# Mutating a nanobody against a cellular retinoic acid-binding protein 2-like target

The target is a cellular retinoic acid-binding protein 2-like sequence from Enteropneusta.

Target: MKNMTGKWKQCKAENLEVLLKKMGVGKLHREIISKVIPSLEIYQDGDHFIIRTVTKFRDVELNFTVGECFIDTTLSGENRKAVARWEHGGQRLVVTEFDDKDGKQQTQRELASENELLVTLLYRGVTAKRYFTRVKQH

Starting nanobody, numbered sequentially: EVQLQASGGGLVQPGGSLRLSCAASGIIEFILFMSWYRQAPGKQREVVATIISDDSTHYQDSVEGRFTISRDMAKNTVYLQMNSLKPEDTAVYFCNALAVGQLFVNYWGQGTQVTVSS

All structures here are computer models, and every effect on binding is predicted from them rather than measured.

## Trial 1: F30I

With F30I in CDR1, predicted affinity falls. The mutation trades an aromatic ring for a smaller, branched side chain, but neither version docks reliably, so contacts cannot explain the difference. The starting design remains the template.

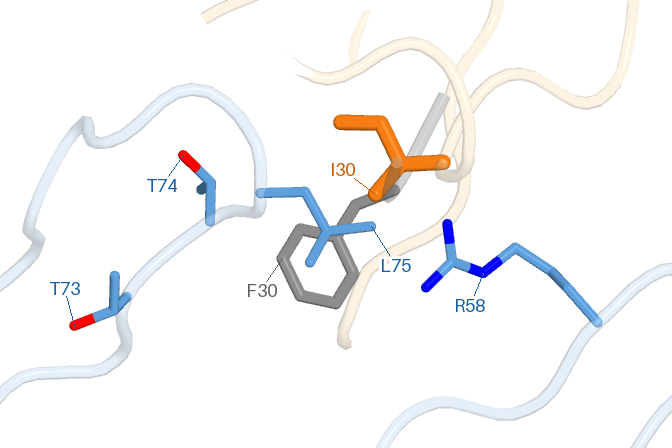
F30I near target R58, T73, T74 and L75, with the old side chain gray, the new one orange and target residues blue. Each close-up shows one of several predicted models, with close polar atoms joined by dashes; the text goes by what most predictions agree on, which may be fewer bonds.

## Trial 2: L103F

L103F, in CDR3, is expected to give a stronger binder. The leucine version has no dependable placement, whereas the phenylalanine packs against target M23, Q105 and Q106. Its broad ring may supply enough nonpolar surface to settle the loop. This design becomes the template.

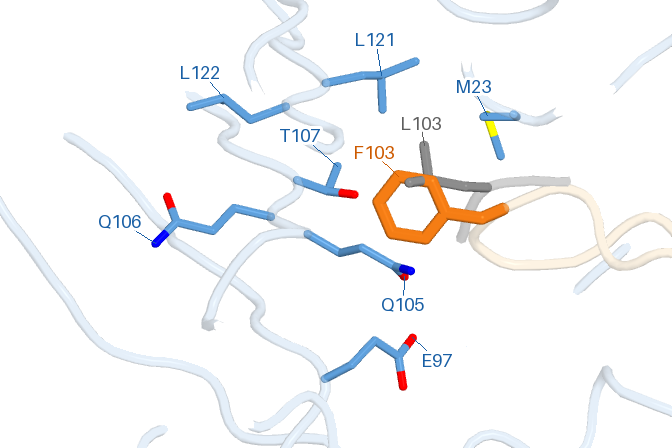
L103F with target M23, E97, Q105, Q106, T107, L121 and L122.

## Trial 3: N106M

The CDR3 mutation N106M is predicted to destabilize the complex. Asparagine only grazes target M23 and G24, yet with methionine the docking becomes uncertain. A short polar side chain may suit this edge better than a long greasy one. N106 stays.

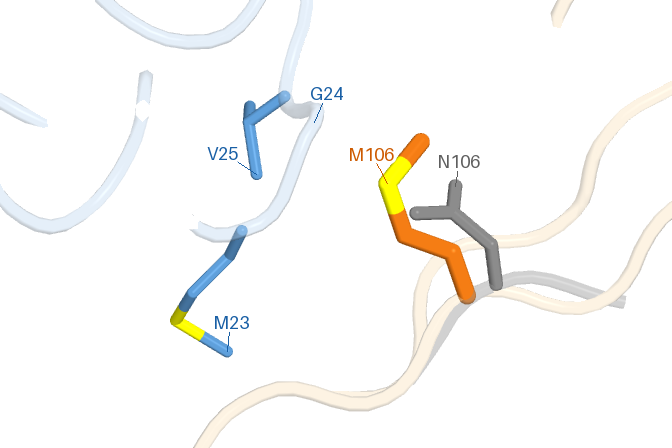
N106M beside target M23, G24 and V25.

## Trial 4: Y107Q

Predicted binding is reduced by Y107Q, at the end of CDR3. Tyrosine lightly brushes target S76 and E78, and the glutamine variant has no reliable pose. Such faint contact explains little, though the ring might support the loop's shape. The template keeps Y107.

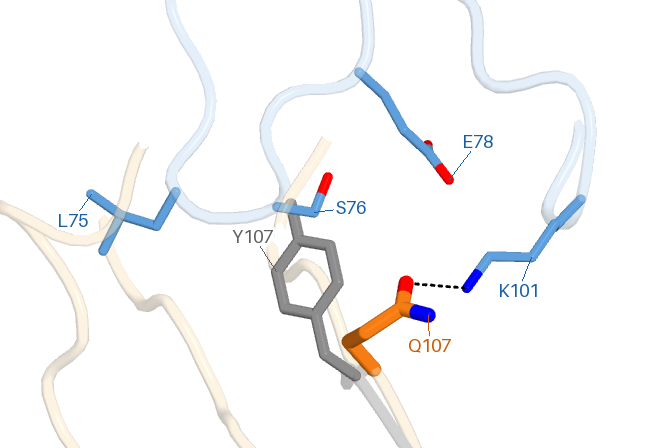
Y107Q with target L75, S76, E78 and K101.

## Trial 5: S53F

In CDR2, S53F is expected to hurt. Serine makes only glancing contact with target F57. A phenylalanine could in principle stack there, but the model no longer settles on a pose, perhaps for lack of room. The mutation is dropped.

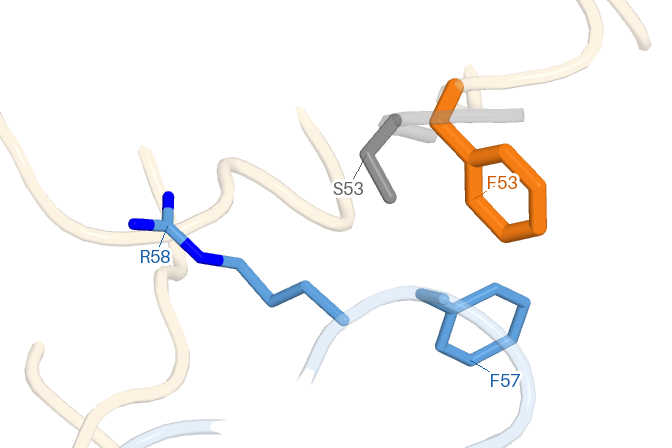
S53F near target F57 and R58.

## Trial 6: F104W

F104W, in CDR3, is expected to make a weaker binder. Phenylalanine nestles among target L20, M23, V25 and I33, a hydrophobic cluster formed mostly by helices. Tryptophan leaves the placement unresolved, suggesting that its double ring is too large for the site. F104 is retained.

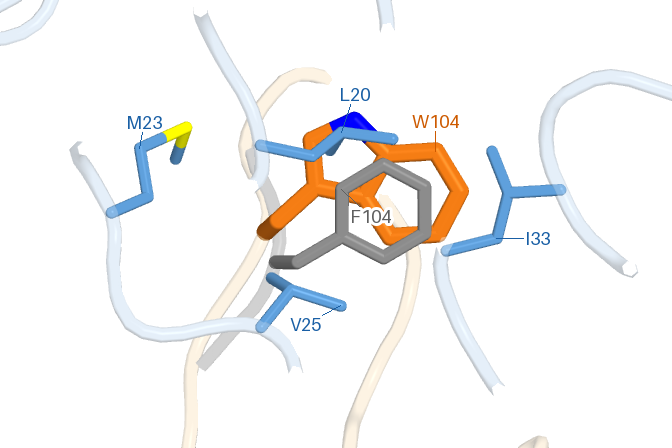
F104W among target L20, M23, V25 and I33.

## Trial 7: I31L

Predicted binding is essentially unchanged by I31L in CDR1. Isoleucine just reaches target R58, and leucine makes no consistent contact. Elsewhere, binder Q102 gains packing against target L62 and E97, with no clear net benefit. Moving a methyl branch seems to matter little at so peripheral a position, and the template stays as it is.

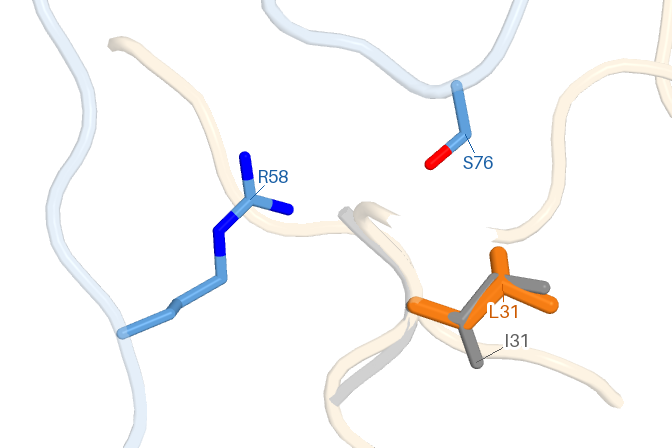
I31L with target R58 and S76.

## Trial 8: F33I

Predicted affinity falls sharply with F33I in CDR1. The binder's phenylalanine lies against H29, I32 and I33 on a target helix, and with isoleucine no dependable pose remains. Hydrophobicity alone appears insufficient, probably because covering these residues takes the reach and flat face of a ring. F33 stays.

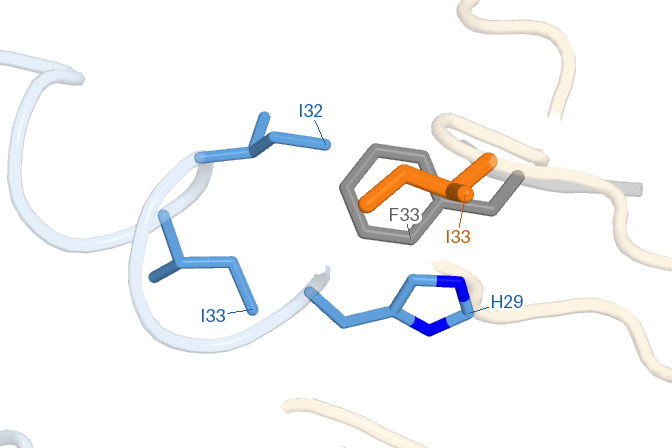
Binder F33I against target H29, I32 and I33.

## Trial 9: I52L

The CDR2 mutation I52L is predicted to destabilize the complex. Isoleucine packs against target I32 and F57, while the leucine variant cannot be placed with confidence. The two side chains are equal in size, so the fit likely depends on where the chain branches. I52 is kept.

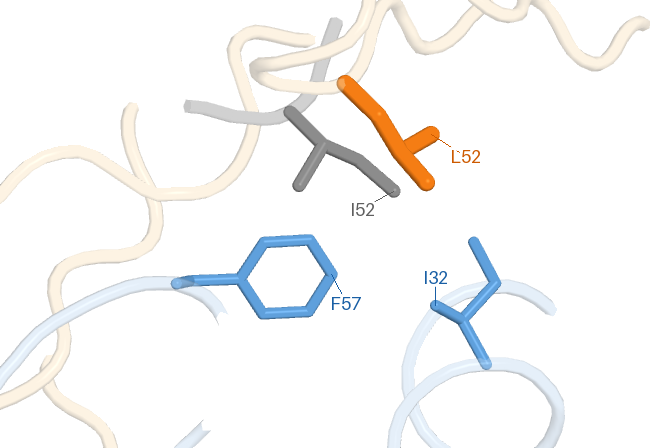
I52L with target I32 and F57.

## Trial 10: I52Y

I52Y, at the same CDR2 position, is expected to give a much weaker binder. The snug contact with target I32 and F57 again gives way to uncertain docking. Tyrosine adds bulk and a polar hydroxyl to a spot that seems to favor isoleucine's compact shape. The template is unchanged.

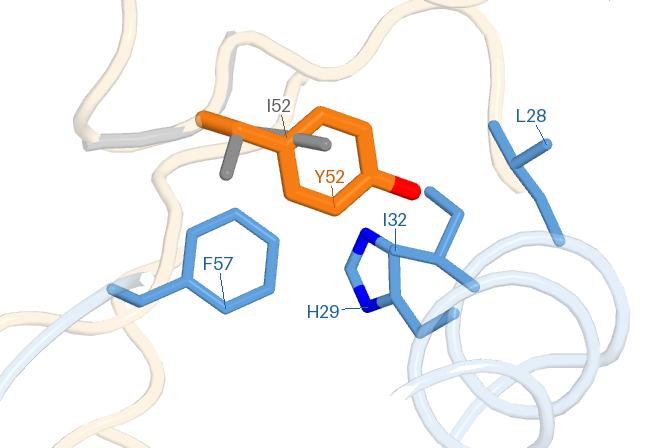
I52Y laid onto the earlier design's pose, with target L28, H29, I32 and F57.

## Trial 11: Q102E

Predicted affinity rises with Q102E in CDR3. Glutamine only skims target T74, T107 and R109. Glutamate forms a salt bridge with R109, hydrogen bonds to T107 through both side chain and backbone, and packs against L62, V95 and T107, all on the target's strands. Pairing a negative charge with the arginine plausibly anchors the loop.

Other contacts shift too. Binder F103 leaves target M23 and gains V95 and T96, while binder N106 hydrogen bonds to the backbone of target M23. Binder V100 stops packing on target R58, and a like-charge approach between binder E1 and target E78 disappears. Q102E joins L103F in the template.

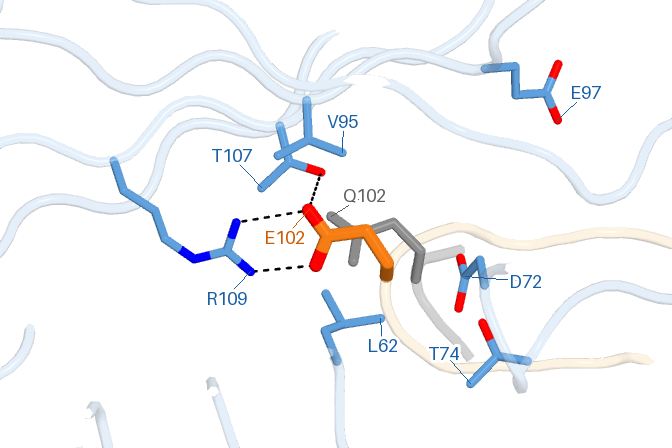
Q102E with target L62, D72, T74, V95, E97, T107 and R109.

## Trial 12: S35N

S35N, at the end of CDR1, is expected to help. Serine and asparagine both hydrogen bond to target H29, so the benefit may come from the longer side chain letting the loop sit differently. Binder I27 gains a backbone hydrogen bond to target S76, binder I31 packs on that serine, and binder L32 packs on target R58.

In exchange, binder F30 loses its packing on target T73, and binder E102 loses its packing and side-chain hydrogen bond with target T107. The mutation is carried forward into the template.

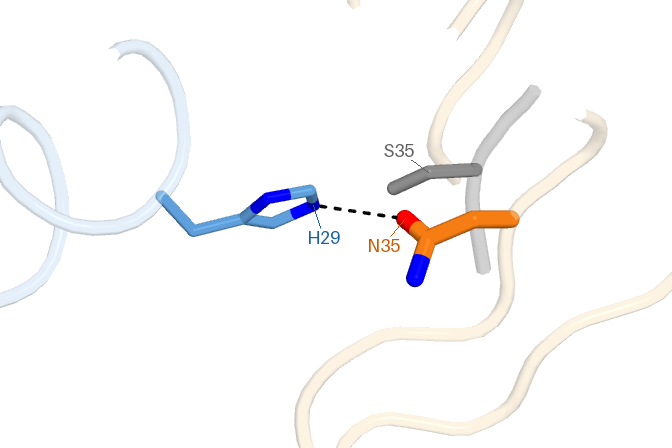
S35N beside target H29.

## Trial 13: V105R

With V105R in CDR3, predicted binding is reduced. Valine packs against target R80. Arginine keeps that contact, adds packing on target L75 and forms a salt bridge with target E97, but it also brings a positive charge close to R80.

Binder E102 and F103 gain packing on target T107 and Q106, respectively. However, binder L32 loses target R58, binder A99 loses target L75, and E102 loses a backbone hydrogen bond to target D72. Repulsion and these disturbances probably outweigh the new salt bridge, and V105 stays.

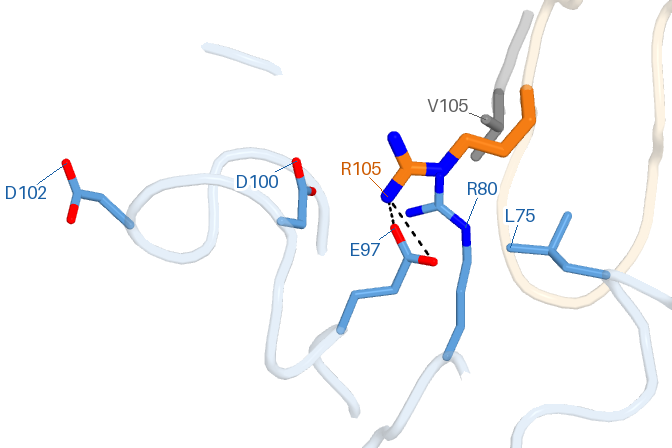
V105R with target L75, R80, E97, D100 and D102.

## Trial 14: F30Y

Adding a hydroxyl in CDR1 with F30Y is expected to hurt. The backbone of F30 hydrogen bonds to target R58, whereas tyrosine only brushes target R58 and S76. Binder F103 gains contact with target Q106, but the binder loses L32's packing on target R58 and the backbone bonds from I27 to target S76 and from E102 to target D72.

Since isoleucine also fared worse here, a plain phenyl ring may be what best positions this loop. F30 is retained.

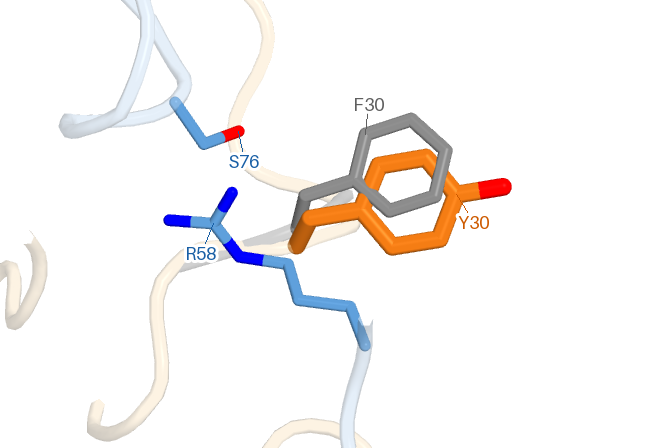
F30Y with target R58 and S76, showing the old binder laid onto the new pose.

## Trial 15: F33D

F33D, in CDR1, is predicted to destabilize the complex severely. Phenylalanine's packing on target H29, I32 and I33 is replaced by a hydrogen bond to H29, and the nanobody adopts a different pose. As with isoleucine, losing the ring likely leaves this largely nonpolar patch poorly covered, and a charge suits it badly. The template keeps F33.

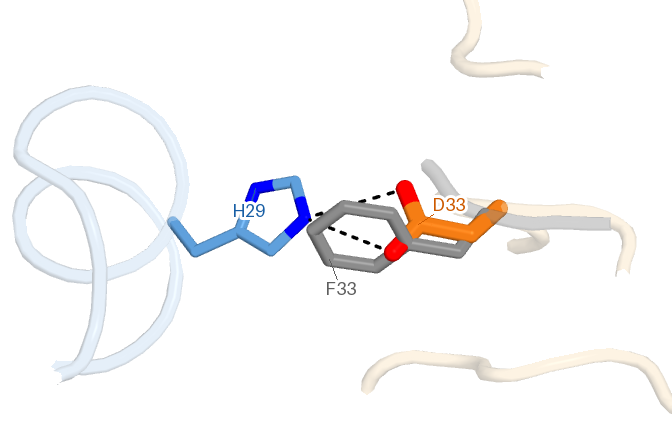
F33D with target H29, showing the old binder laid onto the new pose.

## The resulting design

The best design combines L103F, Q102E and S35N. It is expected to be a much stronger binder than the starting nanobody, and its interface is modelled with confidence.

Final sequence: EVQLQASGGGLVQPGGSLRLSCAASGIIEFILFMNWYRQAPGKQREVVATIISDDSTHYQDSVEGRFTISRDMAKNTVYLQMNSLKPEDTAVYFCNALAVGEFFVNYWGQGTQVTVSS

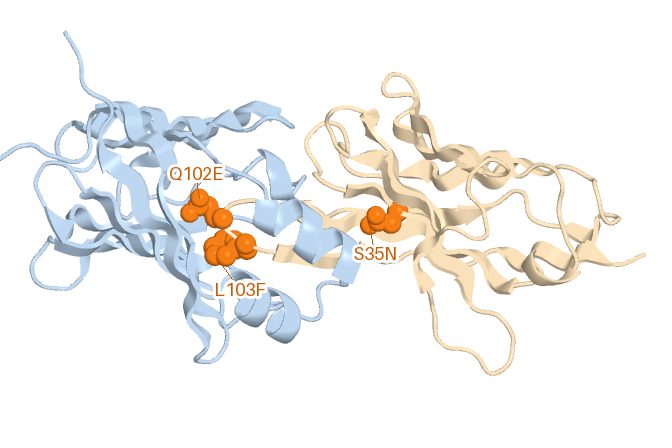
The final complex, with the target pale blue, the binder pale orange and side chains that differ from the start as orange spheres.

## What this target wants from a binder

Along the target's helices, the predictions favor closely fitted hydrophobic side chains: binder F104 against L20, M23 and I33, binder F33 against H29, I32 and I33, and binder I52 against I32 and the nearby loop residue F57. Target H29 also takes polar partners, binder T50 and N35, with asparagine preferred over serine at position 35.

On the target's strands, the models favor an acid at binder position 102 to pair with R109, and phenylalanine at 103 to cover L75, A82, V95 to E97 and Q105. Backbone hydrogen bonds from CDR1 and CDR3 to target R58, D72, S76, Q105 and T107 complete the fit. Binder F30, S53, V105, N106 and Y107 are each preferred to the alternatives tried, while position 31 tolerates leucine.

The predictions argue against removing the ring at binder position 33, reshaping I52, enlarging S53 or F104, and placing a positive charge beside target R80. Even light contacts can be costly to change, and a new salt bridge is best judged together with its neighboring charges and the contacts it displaces.